A cysteine with a glycine on either side sits in an exposed loop of this target, and few features of the binding site are as distinctive. Glycine has no side chain to speak of, so a binder that reaches this loop finds a small sulfur-bearing side chain, bare backbone and little else to hold. Around it the site is more varied: aromatic rings, a leucine or two, a lysine, and acidic residues that invite a positive partner.

The target is a gamma-glutamylcyclotransferase family protein from Bacillus taeanensis, and the sequence used here may be only one domain of it.

Target sequence: MFVYGSLKKKQSNHYFLKDAACVEEHCWTNGKLYDTGCGYPAVEELPREIVYGELYKVNEEQLYKLDSLEDYFGVGKENLYERITQTIYTNSKKYEAYVYVISEKKKHMLKALIENGIWNK

The binder is a 65-residue minibinder that meets the target mainly through its first two helices.

Starting binder sequence: SEAVAREIVDHHAAQAREIADSGESNAKKREMIEFFIWKTRRFGTARAREVIAELEEILKNSVPQ

Predicted starting complex, target first:
Amino acid sequence: MFVYGSLKKKQSNHYFLKDAACVEEHCWTNGKLYDTGCGYPAVEELPREIVYGELYKVNEEQLYKLDSLEDYFGVGKENLYERITQTIYTNSKKYEAYVYVISEKKKHMLKALIENGIWNK
Amino acid sequence: SEAVAREIVDHHAAQAREIADSGESNAKKREMIEFFIWKTRRFGTARAREVIAELEEILKNSVPQ
Repeated sequence: MFVYGSLKKKQSNHYFLKDAACVEEHCWTNGKLYDTGCGYPAVEELPREIVYGELYKVNEEQLYKLDSLEDYFGVGKENLYERITQTIYTNSKKYEAYVYVISEKKKHMLKALIENGIWNK
Repeated sequence: SEAVAREIVDHHAAQAREIADSGESNAKKREMIEFFIWKTRRFGTARAREVIAELEEILKNSVPQ
């Protein structure tokens, strides 16, 4: 699982990853990072933009909790986020991992572009 | 599962209480707590309904217009 916002170390929801192995502390994927203005960020799925984050190894129980937290209830449901698979990059290697991206119907929640692709708030 | 839903909605309630006690503007507090109510309502459990009632009371008493 690639995480870029509230699930990162020292962020409000990191509790749900406390028992997950951190595979990469500094990695990135493609996407456009926004502030929602509600105390959390969201990523728009885009091929050329860059968002920075962390990579964790999660089991099925942890994944179910993350899906529930991010309001992903399955394909074709009324979701806040969609869970997709993307390539995750480091300086030395790459991974395939899950990423939560804003659903098409929730894009109106995106307020301010975070140009450097890093959520620090 | 009902146990997972309880864990998540209880976490949302804790975050909402922290926001209510924060230095944020009342407009921001209201927007953030209303977002947690929206997320909590999607679970449809008895515990979710209890949490929603608590958060609505916080908005009414602790986050005035």

Nothing described here has been made or tested in a laboratory: the structures are computed, and so is every statement about binding.

In the starting model, helix 1 of the binder runs past the target's Tyr15, Phe16, Tyr64, Lys65, Ser68 and Leu69. Helix 2 covers the loop around the target's Cys38, then Tyr40, Leu80 and Met109, and ends near the target's Asp71, Phe73 and Glu78. Each step below changes the best design so far, called the reference.

Step 1 is p.Glu7Met, on helix 1 of the binder. Of the two, the reference and the p.Glu7Met variant, the better predicted binder of the target is the reference. Glu7 does several jobs at once: it hydrogen-bonds to the target's Tyr15, lies against Tyr15 and Phe16, and forms a salt bridge with Lys65. Met7 keeps only a contact with Lys65. The likely reason for the loss is charge, since methionine is neutral and cannot pair with a lysine. The reference stays as it was.

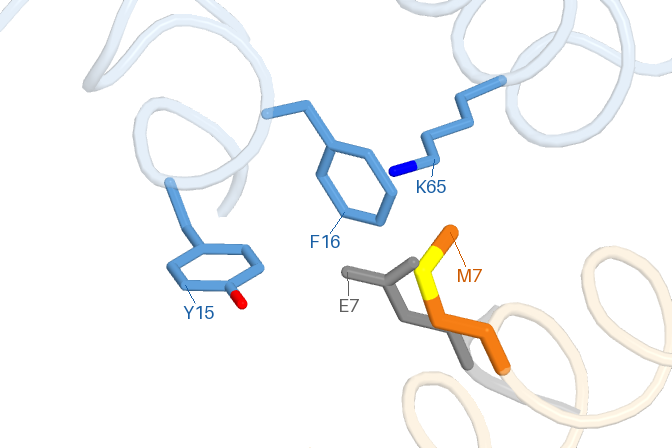
Close-up of p.Glu7Met beside the target's Tyr15, Phe16 and Lys65, with the old side chain in gray, the new one in orange and the target's residues in blue. Throughout, dashed lines are the polar contacts of just the one model drawn; the text goes by what most predictions agree on, which may be fewer bonds.

Step 2 is p.His12Arg, also on helix 1. Next to the reference, the p.His12Arg variant is predicted to bind the target better. His12 only grazes the target's Leu69, whereas Arg12 hydrogen-bonds through its side chain to the backbone of that leucine. Arginine is longer than histidine, which probably helps it make this contact. Elsewhere, the binder's Glu31 loses its contact with the target's Cys38, evidently without cancelling the gain. Arg12 is carried forward into the new reference.

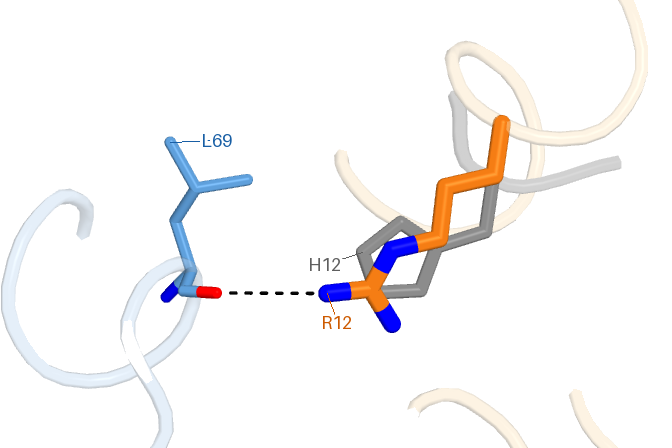
Close-up of p.His12Arg beside the target's Leu69.

Step 3 is p.Phe43Tyr, towards the end of helix 2. With p.Phe43Tyr, the overall complex is modelled as more loosely bound. Phe43 rests its ring against the target's Ser68. Tyr43 trades that for a side-chain hydrogen bond to the backbone of Ser68. A new hydrogen bond might look like progress, but tyrosine also brings a polar group, and the inference is that this spot does better with a purely nonpolar ring. Phe43 is kept.

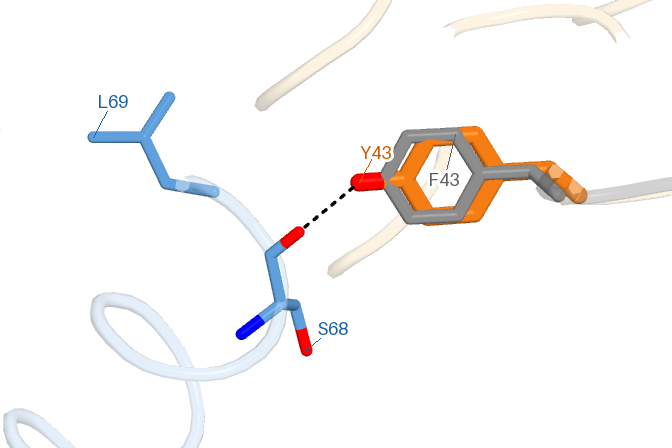
Close-up of p.Phe43Tyr beside the target's Ser68 and Leu69.

Step 4 is p.Lys39Leu, in the middle of the helix 2 interface. With p.Lys39Leu, predicted binding improves. In the reference, Lys39 hydrogen-bonds through its side chain to the backbone of the target's Leu69. Leu39 gives that up and lies against the target's Asp71 instead. Losing a hydrogen bond and placing a nonpolar side chain beside an acid would not normally be expected to help, so the listed contacts do not explain this gain. Leu39 joins Arg12 in the reference.

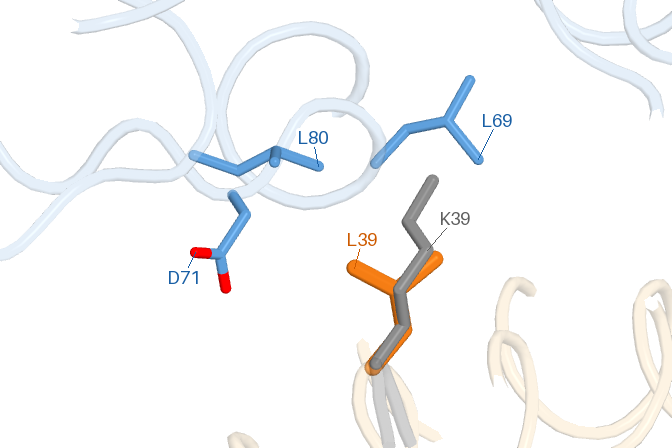
Close-up of p.Lys39Leu beside the target's Leu69, Asp71 and Leu80.

Step 5 returns to helix 1 with p.Arg12Tyr, a replacement of the arginine gained earlier. As for p.Arg12Tyr, the binder is predicted to end up binding far worse. Arg12 holds the backbone of the target's Leu69 through its side chain. For the tyrosine variant, the model finds no placement on the target that can be trusted, so there are no new contacts to interpret. Tyrosine lacks arginine's positive charge and flexible length, which may be part of the reason. Arg12 remains.

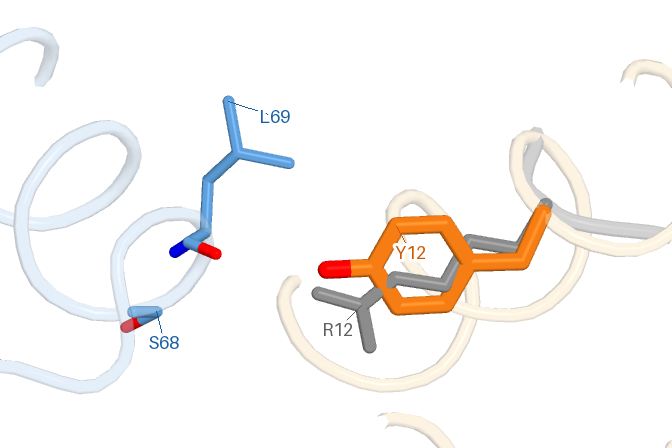
Close-up of p.Arg12Tyr beside the target's Ser68 and Leu69.

Step 6 is p.Met32Gln, on the part of helix 2 that faces the cysteine loop. Of the two, the reference and the p.Met32Gln variant, neither is the better predicted binder of the target. Met32 sits against the target's Cys38 and Gly39, and Gln32 does the same. The two side chains are similar in length, which probably lets one stand in for the other despite their difference in polarity. The reference keeps Met32.

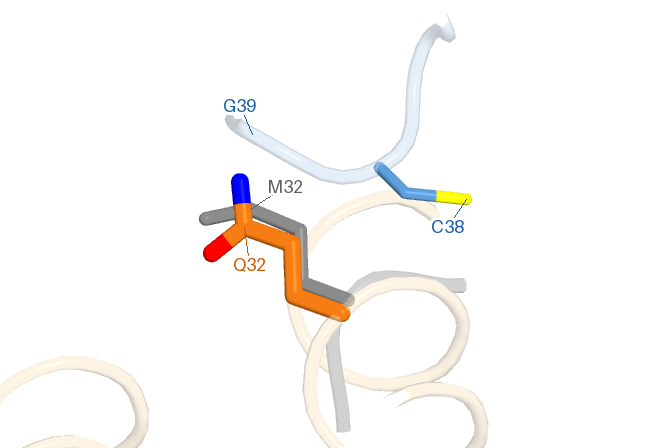
Close-up of p.Met32Gln beside the target's Cys38 and Gly39.

Step 7 is p.Phe36Trp, on helix 2. Next to the reference, the p.Phe36Trp variant is predicted to bind the target about equally well. Neither the phenylalanine nor the tryptophan has a lasting contact with the target, so a larger ring here has little to act on directly. Phe36 stays.

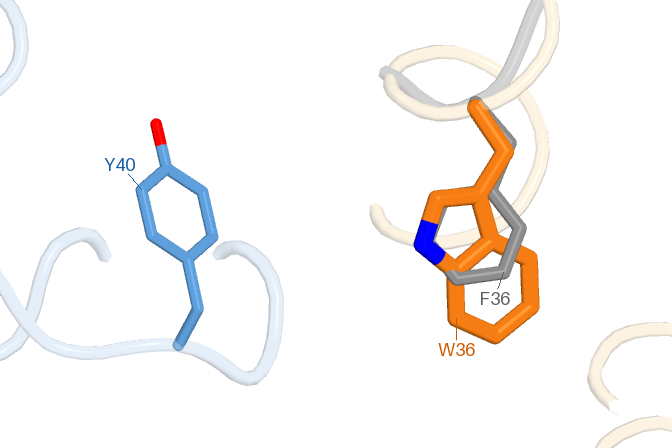
Close-up of p.Phe36Trp, with the target's Tyr40 drawn nearby.

Step 8 is p.Arg42Trp, near the end of helix 2. With p.Arg42Trp, the overall complex is modelled as far more loosely bound. Arg42 forms a salt bridge with the target's Asp71, lies along that same residue, and hydrogen-bonds through its side chain to the backbone of Glu78. With tryptophan, the predicted placement of the binder is no longer dependable. Tryptophan has no charge to offer Asp71, a probable contributor to the loss. Arg42 is retained.

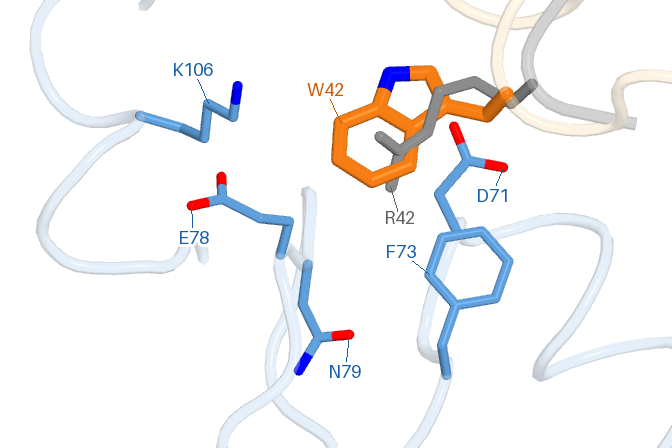
Close-up of p.Arg42Trp beside the target's Asp71, Phe73, Glu78, Asn79 and Lys106.

Step 9 tries the same position again with p.Arg42Leu. With p.Arg42Leu, predicted binding weakens greatly. The contacts at stake are again the salt bridge to the target's Asp71 and the hydrogen bond to the backbone of Glu78, and again no reliable placement emerges. Leucine is much smaller than tryptophan but equally uncharged, so the two results together point to the missing positive charge more than to size. The reference is unchanged.

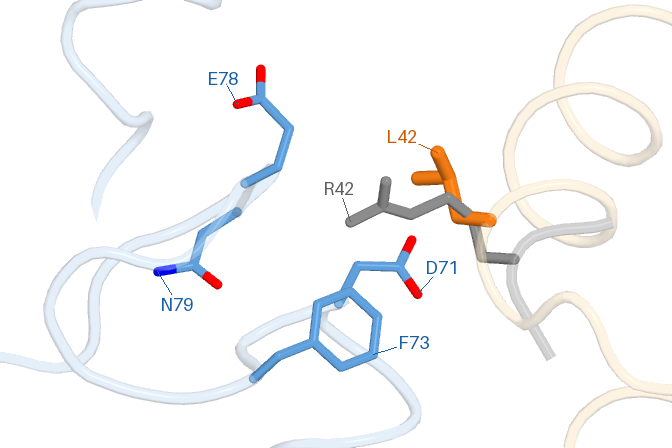
Close-up of p.Arg42Leu beside the target's Asp71, Phe73, Glu78 and Asn79.

Step 10 goes back to the cysteine loop with p.Met32Trp. As for p.Met32Trp, the binder is predicted to end up binding far worse. On contacts alone this is surprising: Trp32 still lies against the target's Cys38 and Gly39, and its side chain adds a hydrogen bond to the backbone of Gly37. The contacts therefore do not account for the drop. Tryptophan is much bulkier than either methionine or the tolerated glutamine, so crowding is a reasonable suspicion, though no more than that. Met32 is kept.

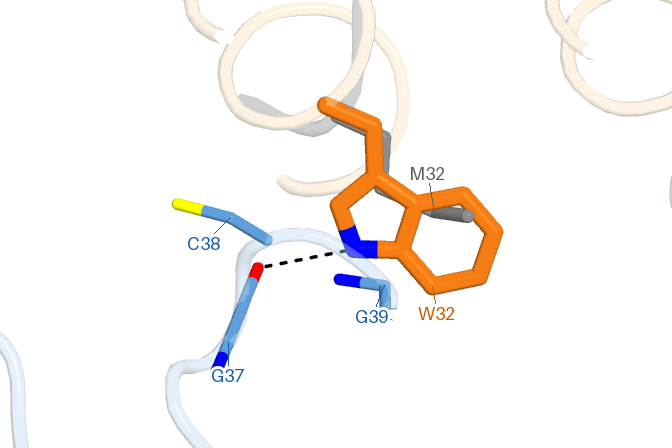
Close-up of p.Met32Trp beside the target's Gly37, Cys38 and Gly39.

Step 11 is p.Gln15His, on helix 1. Of the two, the reference and the p.Gln15His variant, neither is predicted to be the better binder of the target. Gln15 hydrogen-bonds to the target's Ser12, while His15 simply rests against it. Both are polar side chains beside a small polar partner, and the exchange appears to be nearly even. Gln15 stays in the reference.

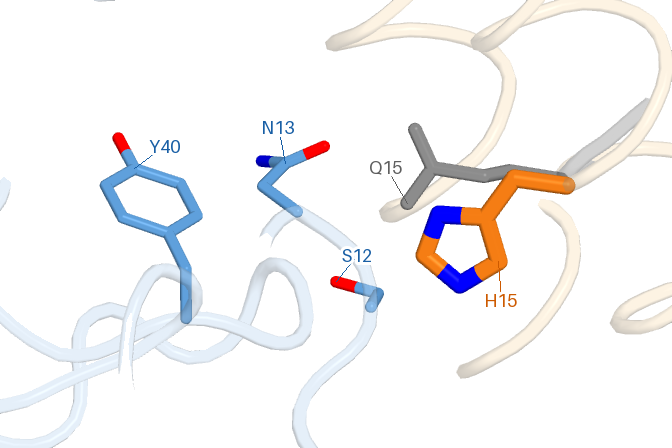
Close-up of p.Gln15His beside the target's Ser12, Asn13 and Tyr40.

Step 12 is p.Ile8Phe, at the heart of the helix 1 contact. Next to the reference, the p.Ile8Phe variant is predicted to bind the target far worse. Ile8 nestles among the target's Phe16, Ser68 and Leu69. With phenylalanine, the model cannot settle on a believable docked position. Since phenylalanine is just as nonpolar but larger, its size is the likelier problem. Ile8 remains.

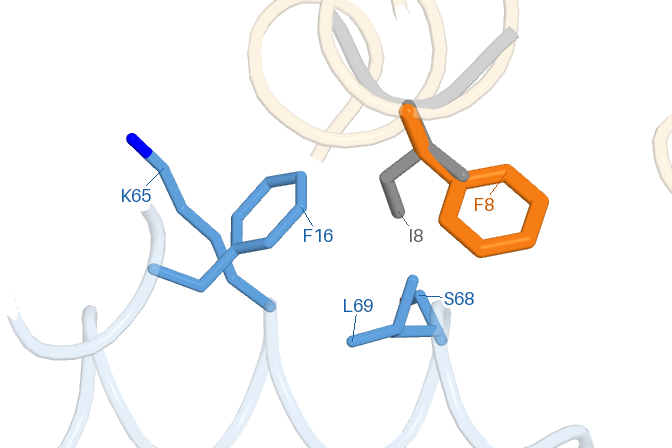
Close-up of p.Ile8Phe, laid onto the earlier design's pose, beside the target's Phe16, Lys65, Ser68 and Leu69.

Step 13 goes the other way in size at the same position, with p.Ile8Ala. With p.Ile8Ala, the overall complex is modelled as far more loosely bound. Alanine is too small to fill the space that isoleucine occupies against the target's Phe16, Ser68 and Leu69, and once more no trustworthy placement results. Taken with the phenylalanine result, this suggests a site that is particular about size in both directions. The reference still carries Ile8.

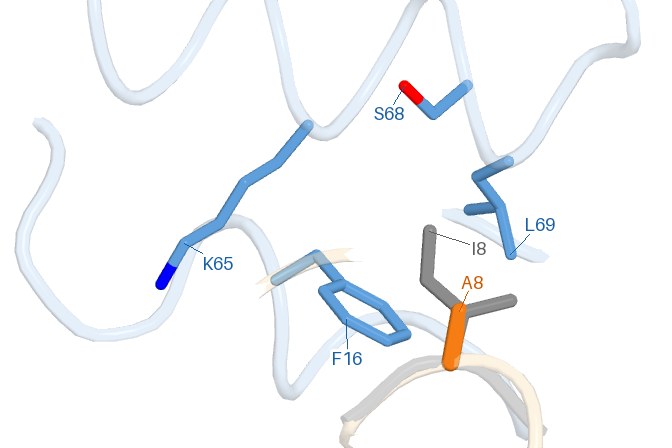
Close-up of p.Ile8Ala, laid onto the earlier design's pose, beside the target's Phe16, Lys65, Ser68 and Leu69.

Step 14 is p.Lys28Asp, near the start of helix 2. With p.Lys28Asp, predicted binding weakens greatly. Lys28 lies against the target's Gly37, in the cysteine loop. The aspartate variant has no dependable pose, so its own contacts are unknown. The replacement shortens the side chain and turns a positive charge negative; either could matter, and this single variant cannot separate them. Lys28 is kept.

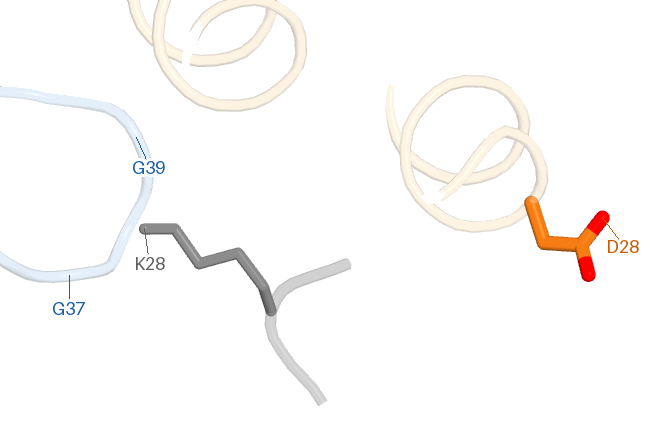
Close-up of p.Lys28Asp, laid onto the earlier design's pose, beside the target's Gly37 and Gly39.

Step 15 is p.Glu31Arg, one helical turn further along. As for p.Glu31Arg, the binder is predicted to end up binding better. Glu31 makes only fleeting contact with the target's Gly37 and Cys38. Arg31 hydrogen-bonds through its side chain to the backbone of Gly37, a firmer hold on a residue that has no side chain to grip. That new bond is the probable source of the gain. Arg31 enters the reference alongside Arg12 and Leu39.

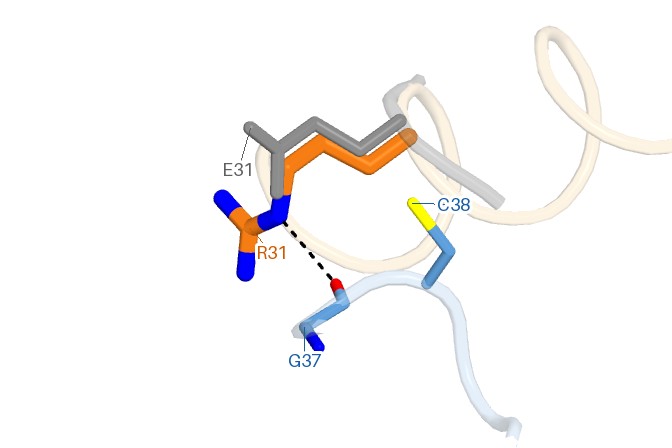
Close-up of p.Glu31Arg beside the target's Gly37 and Cys38.

Step 16 is p.Asp21Ala, at the far end of helix 1. Of the two, the reference and the p.Asp21Ala variant, neither is the better predicted binder of the target. Neither side chain has a stable contact with the target, which fits the lack of any clear effect. Asp21 stays.

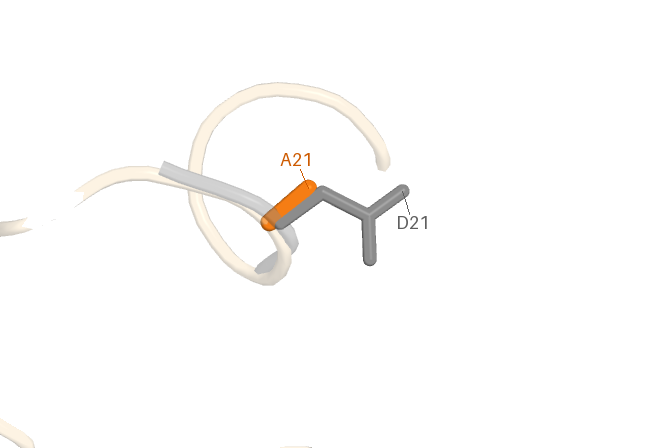
Close-up of p.Asp21Ala, where no target residue is close enough to be drawn.

Step 17 is p.Phe36Leu, a second replacement at this helix 2 position. Next to the reference, the p.Phe36Leu variant is predicted to bind the target about equally well. As with tryptophan, leucine makes no steady contact with the target. Larger or smaller, a nonpolar side chain here seems to leave the interface much as it was. Phe36 is retained.

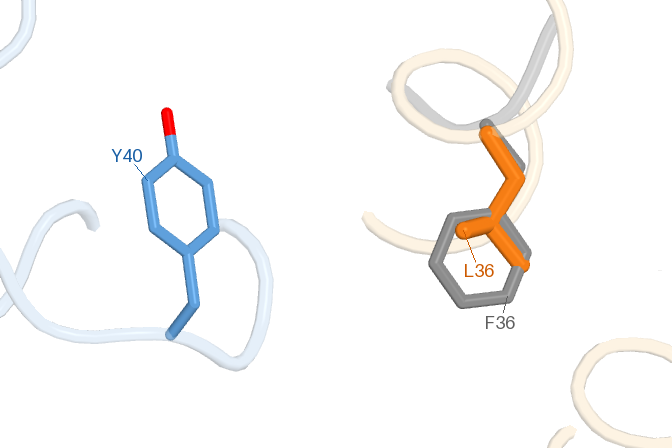
Close-up of p.Phe36Leu, with the target's Tyr40 drawn nearby.

Step 18 is p.Ser1Leu, in the loop at the very start of the binder. With p.Ser1Leu, the overall complex is modelled as more loosely bound. Ser1 hydrogen-bonds to the target's Tyr64 through its own backbone, and with leucine only a faint contact with Tyr64 remains. Leucine has a backbone too, so the side chain probably acts indirectly, its greater bulk disturbing how the chain end sits. Ser1 stays.

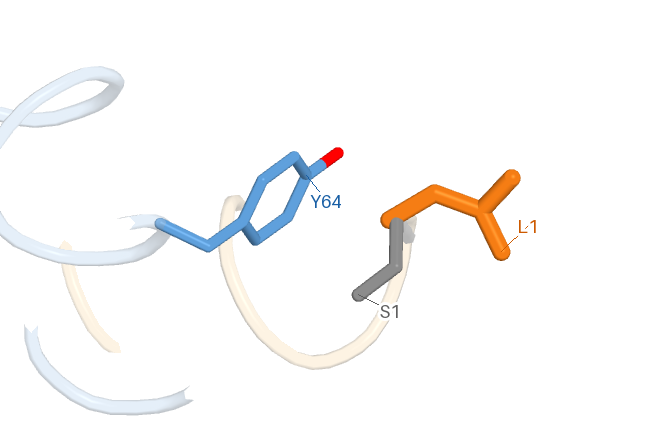
Close-up of p.Ser1Leu beside the target's Tyr64.

The best design overall is therefore the starting binder with p.His12Arg + p.Glu31Arg + p.Lys39Leu, and it is predicted to bind far better than the start.

Final binder sequence: SEAVAREIVDHRAAQAREIADSGESNAKKRRMIEFFIWLTRRFGTARAREVIAELEEILKNSVPQ

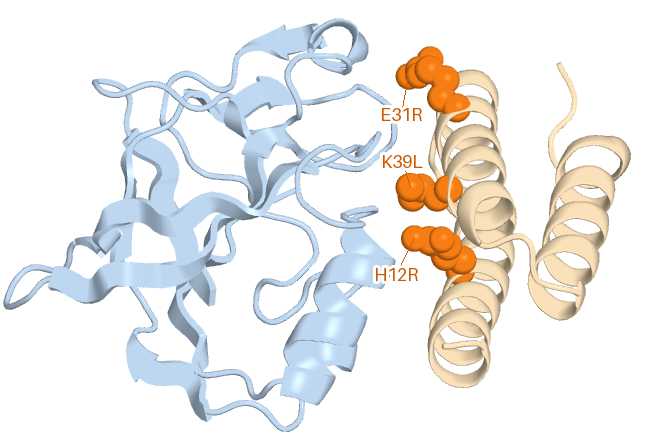
The whole final complex, with the target in pale blue, the binder in pale orange, and the side chains that differ from the start shown as orange spheres.

What this target wants, as far as the predictions go, is a binder that matches each patch with a different kind of side chain. Against the target's Phe16, Ser68 and Leu69, they favor a mid-sized nonpolar residue at binder position 8: isoleucine suits, while alanine and phenylalanine both fail badly. Beside it, position 7 favors an acid that can pair with the target's Lys65 and reach Tyr15. Position 43 favors a plain phenylalanine over tyrosine next to Ser68.

Arginine earns its place where it can meet the target's backbone or an acid. At position 12 it holds the backbone of Leu69 and outperforms both histidine and tyrosine. At position 42 it pairs with Asp71, and neither uncharged replacement comes close. At position 31 it is predicted to do better than glutamate by holding the backbone of Gly37. The cysteine loop also appears to favor lysine over aspartate at position 28, and at position 32 a slender side chain such as methionine or glutamine rather than tryptophan.

Some lessons are less certain. Leucine beats lysine at position 39, but the contacts do not show why. Serine is favored over leucine at position 1, where the contact belongs to the backbone. Positions 15, 21 and 36 tolerate the replacements tried, so they offer room for change but little evident leverage. Val4, His11, Phe35 and Trp38 also touch the target in the final model, yet none was varied, so their importance remains open.

The predictions advise against removing the charges that face Lys65 and Asp71, against changing the size of the side chain at position 8, and against crowding the cysteine loop. They also warn against counting contacts: the tyrosine at position 43 and the tryptophan at position 32 each gain a hydrogen bond, and both are predicted to bind worse.